Scientist: What surface does this nanobody cover on its target, a DUF2147 domain-containing protein from Pseudomonadota?

The target sequence is: MRAIQTFALLAAILPSLALAQASPVGRWKTIDDETGKVKSIVEITESGGKLRGQVVEILQSDRGPNPTCDKCKGANKDKPIKGMTILWDLVQGGDGWEGGTILDPAKGKTYRSKAKLIDANRLGVSGCVAFICREQVWVRE

The starting nanobody is: QVQLVETGGGLVQPGGSLRLSCTASGFTVRKYHMTWYRQAPGKQRELVAVIYPGTGRTNYTDSVRGRFTISRDNTKNMVYLQMNSLKPEDTAVYYCNVFMDDSWGQGTQVTVSS

This is the structural model for those sequences.
């Protein structure tokens, strides 16, 4: 008697594992360059192909727990920094995101901005004036 | 306390040279983007040159590239601007600064006149 081995192919419906591409969207710690401590949390969201960054928490401030943008102009003048949009209009291009604007709420100044993922958990965020850029590294929460 | 003192300006003929010095105290120049700015009469202050922290990579605005050289001396905590082939358009008050900082020295006047 020949034993017939029946191989049942179970067609497992595997959910498509979309390989998660690293993205700037999410919550990011901003780091004080002098102390290495976390200053704030910025939440980056995307709408219409543009990135937007909003301060959602303030963890350290030389100006008390609820600082305002007293040096800002226009709509941000004297507004609380918590809840403020400080990064906007970044669009994907080159090796990252570019064409944006970043606000330094301590100085009330805006700079041309670009950003690049260094890796899944580190985002290089730059402010630029003329031919000079300064990068800060934000760390994913 | 952060302080920046610019010296070495003066009157020079077109084609001449000057070396500007910036004495820094209260911080270590190697750790920061150190810059030179200039402001001509009736004009906004403009970036001229940068020396980057660490390795000391440099960059320049186009109008001075090849004529001006920014450098630093980490042991003296000083920044320099060597200015060669000077033109009347280079006439300005020159300032050193930490990039994106609001603290300014008095600057040093450079006048290029025939």

Colleague: It covers a patch of strands and loops where the target's hydrophobic V129, F131 and I132 are accompanied by Y111 and the charged E34, K107, K109 and R134. Numbering runs sequentially along each chain, with no antibody scheme. All structures and binding effects here are computed, not measured, and may be mistaken.

The binder's framework L47 and T61, CDR2 V50 and N59, and CDR3 F99 cover the hydrophobic part. In CDR1, Y32 hydrogen-bonds to target E34 and H33 leans on target R134. In CDR3, M100 lies against target Y111, G127 and R134, while D102 pairs with target K109.

Scientist: Call the best design so far the template, and compare each new one with it. What do the binder swaps K31R and N59L do?

Colleague: That design ranks far worse. K31 in CDR1 has no lasting target contact, while N59 rests against target F131. Leucine might seem a good partner for that ring, but the new complex cannot be placed reliably, so no contacts explain the loss.

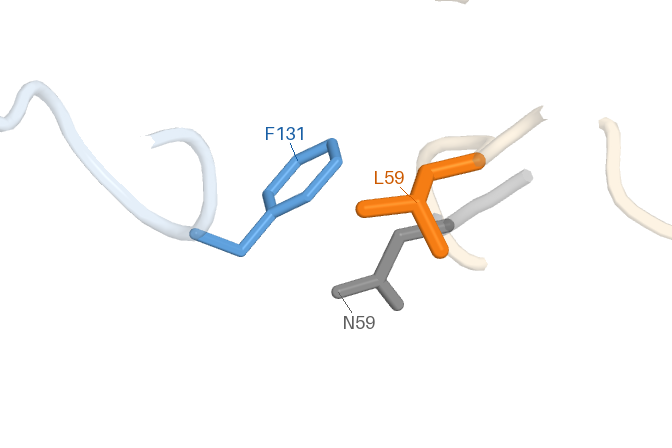
Binder swap N59L beside target F131, with the old side chain gray, the new one orange and the target's residues blue. Each close-up shows one of several predicted models, with close polar atoms joined by dashes; the text goes by what most predictions agree on, which may be fewer bonds.

Scientist: What about Y52F with N59F?

Colleague: It is predicted to bind much more weakly. Y52 in CDR2 only grazes target F131, I132 and C133. Both swaps remove polar groups near this patch, and the resulting binding position is uncertain. Extra hydrophobicity apparently does not guarantee a fit.

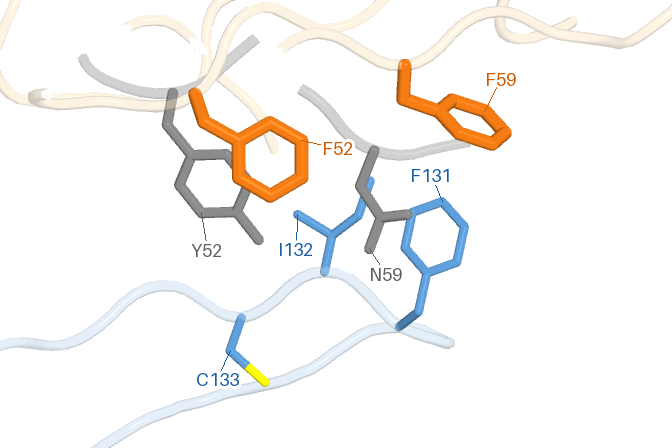
Binder swaps N59F and Y52F with target F131, I132 and C133.

Scientist: And Y32G with D101K?

Colleague: This ranks worse. In CDR3, D101 only brushes target K107, whereas the new lysine makes a salt bridge with target E34. Glycine, however, loses the tyrosine's hydrogen bond to E34 and may loosen CDR1, which could outweigh the new bridge.

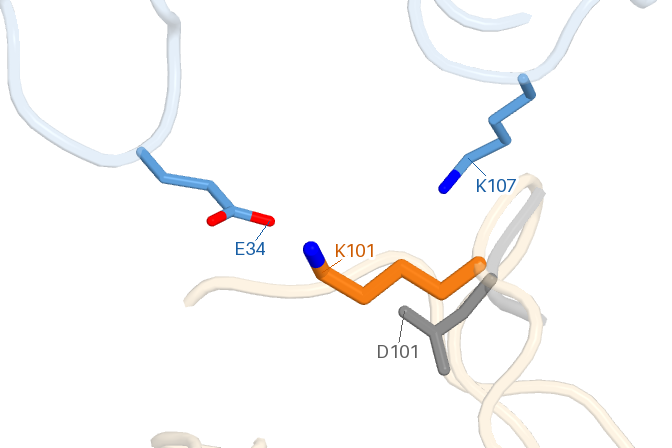
Binder swap D101K with target E34 and K107.

Scientist: How does Y32F fare with Y52R?

Colleague: Predicted binding is weaker. Phenylalanine lacks the hydroxyl, and the bond to target E34 goes. R52 makes no lasting contact where tyrosine skims the hydrophobic patch, and binder L47 comes away from target V129. Either swap could be responsible.

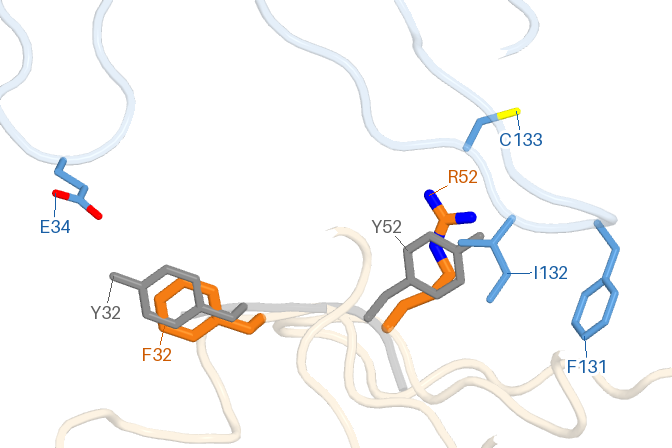
Binder swaps Y52R and Y32F with target E34, F131, I132 and C133.

Scientist: What happens with T35V and D101E?

Colleague: The design ranks better and becomes the template. T35 in CDR1 hardly reaches target I132, but valine, with a methyl in place of the hydroxyl, settles against it. Glutamate's extra carbon seems to supply the reach for a salt bridge with target K107, although binder M100 loses its backbone hydrogen bond to that residue. Both swaps make chemical sense, and their shares cannot be separated.

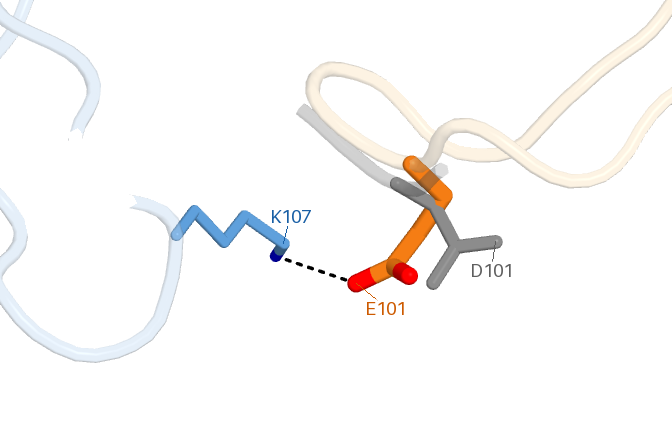
Binder swap D101E with target K107.

Scientist: From there, what do V35I and D102E do?

Colleague: They are predicted to make binding much weaker. I35 still meets target I132, but E102 merely lies against target K109, without aspartate's salt bridge. The longer acid may misplace its charge, or the larger isoleucine may crowd its surroundings.

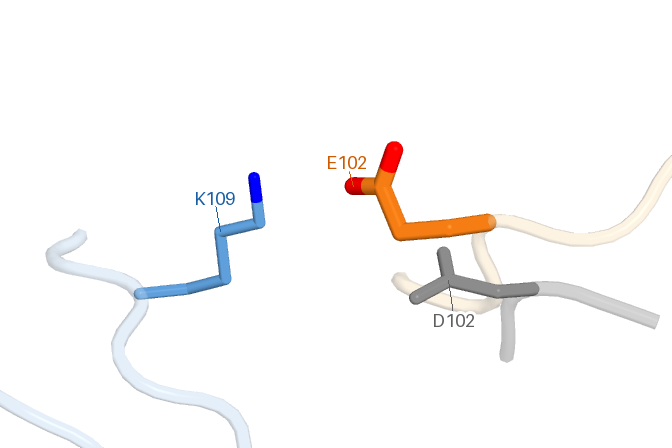
Binder swap D102E with target K109.

Scientist: How about H33S with F99Y?

Colleague: That ranks far worse. In the template, H33 hydrogen-bonds to the backbone of target C133 and touches R134, while binder F99 covers target V129, I132, C133 and R134. The new design has no dependable placement. Serine may leave a gap, and tyrosine may push a hydroxyl into hydrophobic surroundings.

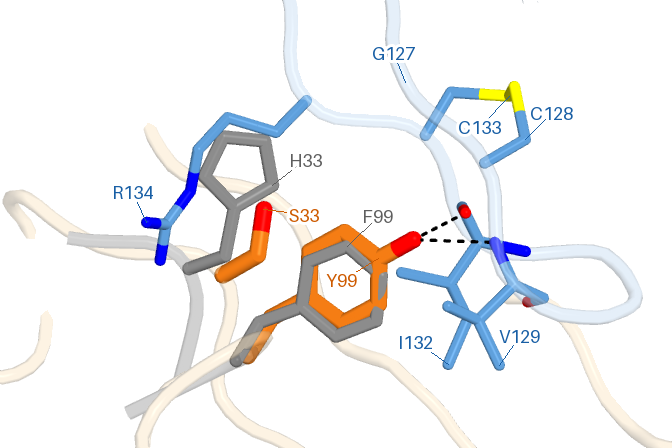
Binder swaps F99Y and H33S with target G127, C128, V129, I132, C133 and R134.

Scientist: And V50Y together with D102N?

Colleague: Much weaker binding is predicted, with no convincing arrangement of the complex. V50 sits against target I132, where tyrosine may be too bulky, and asparagine removes the charge that pairs D102 with target K109.

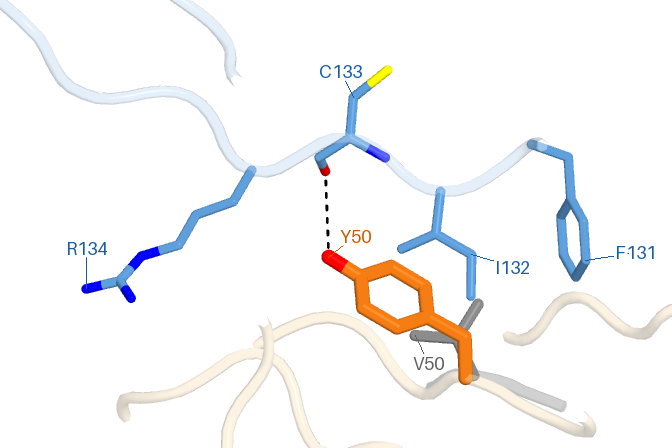
Binder swap V50Y with target F131, I132, C133 and R134.

Scientist: What comes of V50L and M100Q?

Colleague: This design ranks far worse, and its placement is unclear too. Leucine reshapes the side chain facing target I132. Glutamine puts a polar amide where methionine's flexible, hydrophobic chain meets target Y111, G127 and R134. Either might spoil the fit.

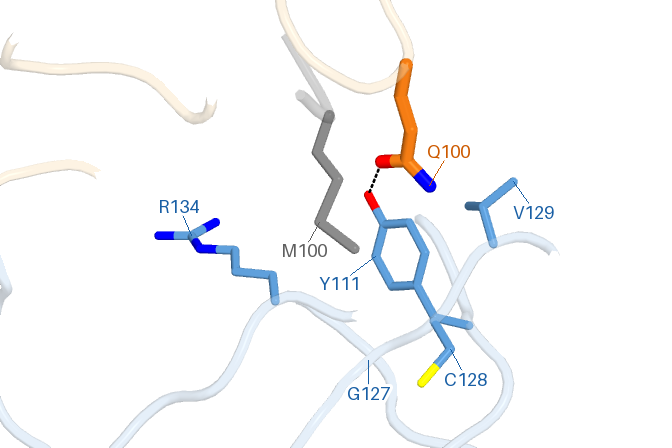
Binder swap M100Q with target Y111, G127, C128, V129 and R134.

Scientist: What does V50I do alone?

Colleague: It is predicted to bind far more weakly. With just one added carbon, the binder no longer finds a reliable position. Since the designs carrying tyrosine or leucine here also fall sharply, the space beside target I132 probably fits valine with little to spare.

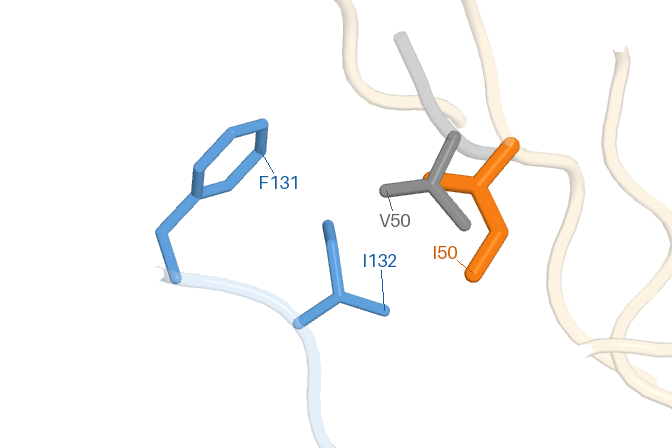
Binder swap V50I with target F131 and I132.

Scientist: How do M100R and E101H compare with the template?

Colleague: The pair ranks worse. R100 keeps contact with target Y111 and regains the backbone hydrogen bond to K107, but brings a positive charge close to target R134. H101 only grazes K107, so the salt bridge is gone. Both changes seem poorly matched to this basic surface.

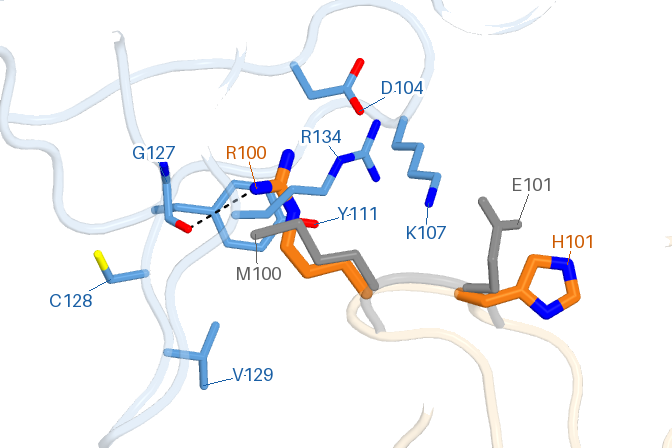
Binder swaps M100R and E101H with target residues including K107, Y111 and R134.

Scientist: And Y52R by itself?

Colleague: It is predicted to bind more weakly. Arginine gives up tyrosine's light touch on target F131, I132 and C133 and finds no stable partner. That touch may matter more than it appears to, or a positive charge may be unwelcome here.

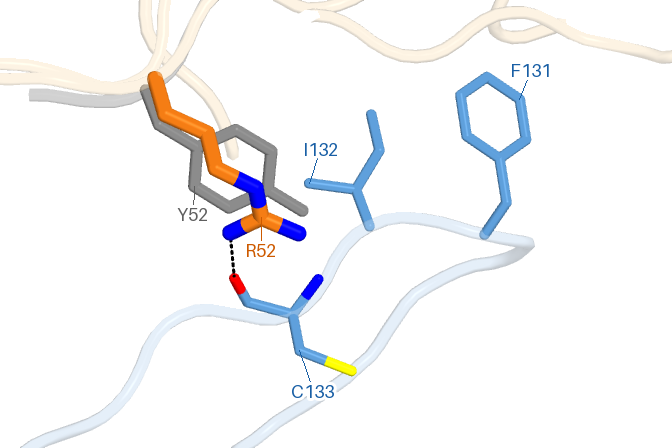
Binder swap Y52R with target F131, I132 and C133.

Scientist: What about H33W and D102W?

Colleague: This design is predicted to bind more tightly, and both swaps enter the template. W33 gives up histidine's hydrogen bond but spreads across target I132, C133 and R134. W102 trades the salt bridge for contact with target K109, Y111 and V129, plus a hydrogen bond to Y111. Broad rings can cover both hydrophobic residues and the carbon stems of lysine and arginine, which may repay the lost polar bonds.

Elsewhere, binder N59 gains target I132, binder M100 gains target V129, and binder L47 exchanges target V129 for A130.

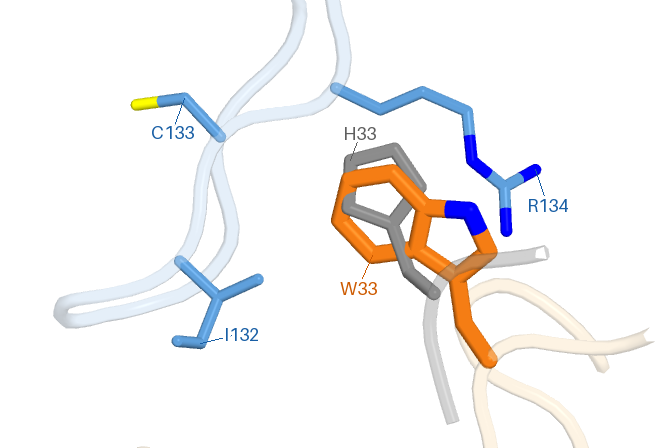
Binder swap H33W with target I132, C133 and R134.

Scientist: How does Y52N with F99L turn out?

Colleague: It ranks far worse. N52 loses tyrosine's faint contact with target I132. L99 keeps target V129, I132 and a backbone hydrogen bond to R134, but now lies against C133 instead of R134. The whole binder shifts, and its W33 leaves target C133 and R134. New contacts, including binder V2 against target E34, apparently do not compensate. The phenylalanine ring may help set the binding position, though neither swap is isolated.

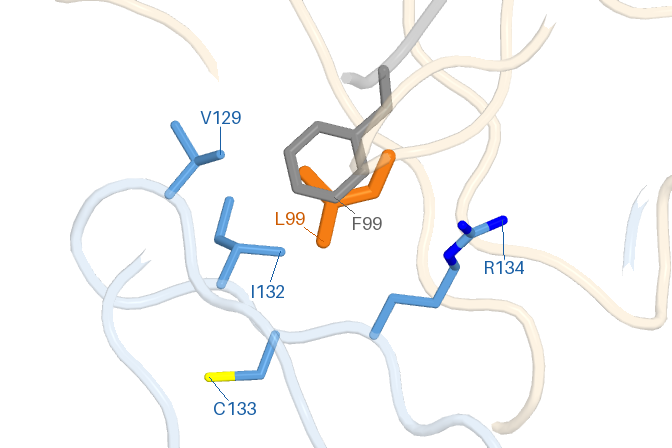
Binder swap F99L with target V129, I132, C133 and R134.

Scientist: What does P53N do?

Colleague: It ranks better and joins the template. Neither proline nor asparagine at this CDR2 position holds a target contact, and binder L47 loses target A130, so the contacts do not explain the gain. Releasing proline's backbone constraint might help the loop settle.

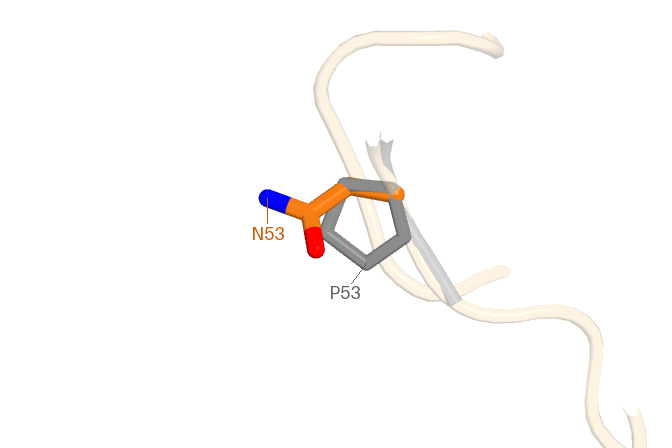
Binder swap P53N, with no target residue near enough to be drawn.

Scientist: And W33I with E101D?

Colleague: The prediction is much weaker binding. I33 retains target R134 but loses I132 and C133, while the shorter D101 drops the salt bridge to target K107. Binder N59 also leaves target I132, and binder M100 moves from target V129 to R134. Both new side chains seem to lack reach.

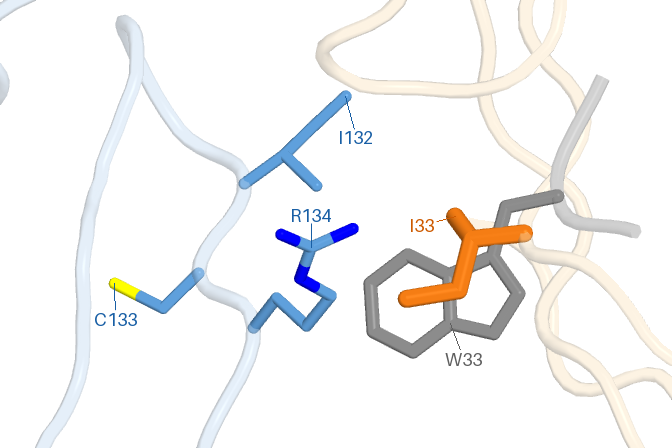
Binder swap W33I with target I132, C133 and R134.

Scientist: What about W33Q alone?

Colleague: That design ranks far worse. Glutamine hydrogen-bonds to the backbone of target C133 and touches R134, much like the earlier histidine, but misses I132. Binder N59 and M100 again lose target I132 and V129, respectively. This single swap suggests that tryptophan's broad face is worth more than the hydrogen bond and supports other contacts too.

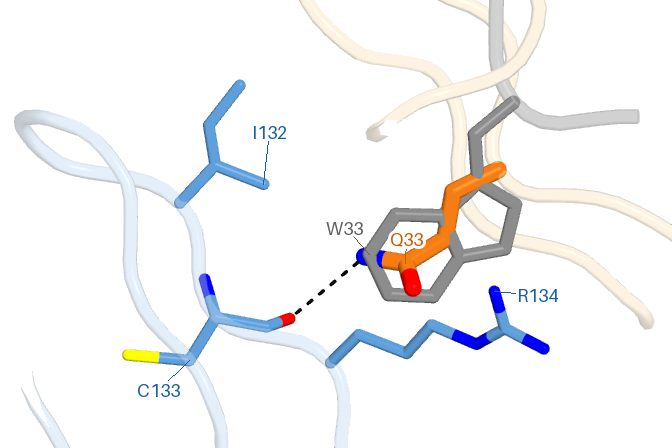
Binder swap W33Q with target I132, C133 and R134.

Scientist: How do Y32L and N59H fare?

Colleague: Together they are predicted to bind much more weakly. Y32 only skims target E34 in this template, and leucine loses even that. H59 meets target F131 and I132 as asparagine does, yet the binder shifts. The contacts explain little, though the larger ring might nudge it out of place.

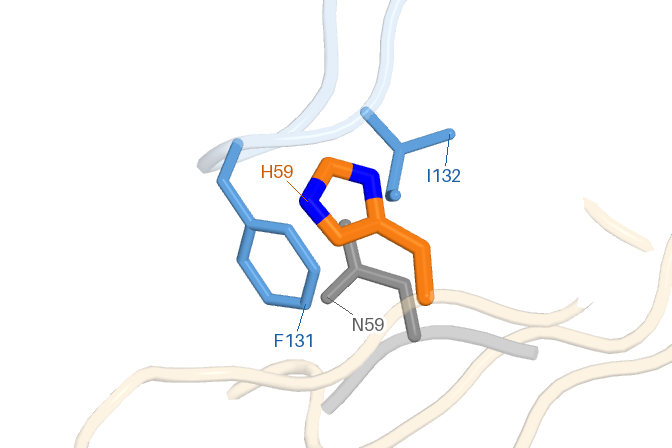
Binder swap N59H with target F131 and I132.

Scientist: Which design is best overall?

Colleague: The one carrying H33W, T35V, P53N, D101E and D102W. It ranks far better than the start, and its interface is modelled with confidence.

Its sequence is: QVQLVETGGGLVQPGGSLRLSCTASGFTVRKYWMVWYRQAPGKQRELVAVIYNGTGRTNYTDSVRGRFTISRDNTKNMVYLQMNSLKPEDTAVYYCNVFMEWSWGQGTQVTVSS

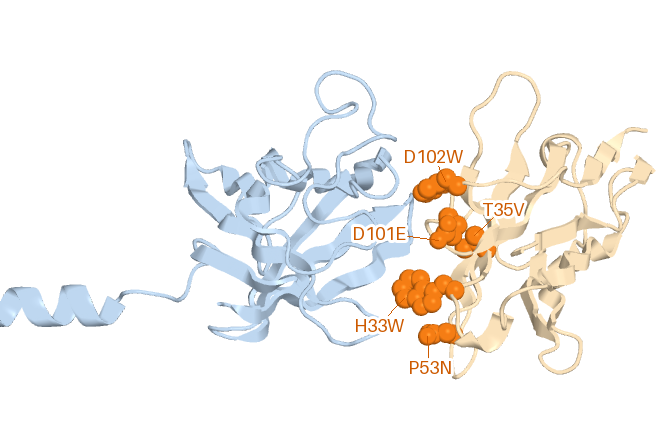
The whole final complex, with the target pale blue, the binder pale orange and side chains that differ from the start as orange spheres.

Scientist: So what does this target want from a binder?

Colleague: The predictions favor closely fitted hydrophobic cover over target V129, F131 and I132. On the binder, that means a broad tryptophan at 33, phenylalanine at 99 and compact valines at 35 and 50, supported by L47, N59 and T61. Around target Y111 and the lysines, they favor an uncharged, flexible M100, an E101 long enough to reach target K107, and an aromatic W102. In CDR2 they prefer tyrosine to arginine at 52 and asparagine to proline at 53.

They disfavor enlarging V50 or shrinking W33, each shown by a single swap. With less certainty, because those swaps come in pairs, they also argue against replacing Y32, N59 or F99, and against placing a positive charge beside target R134.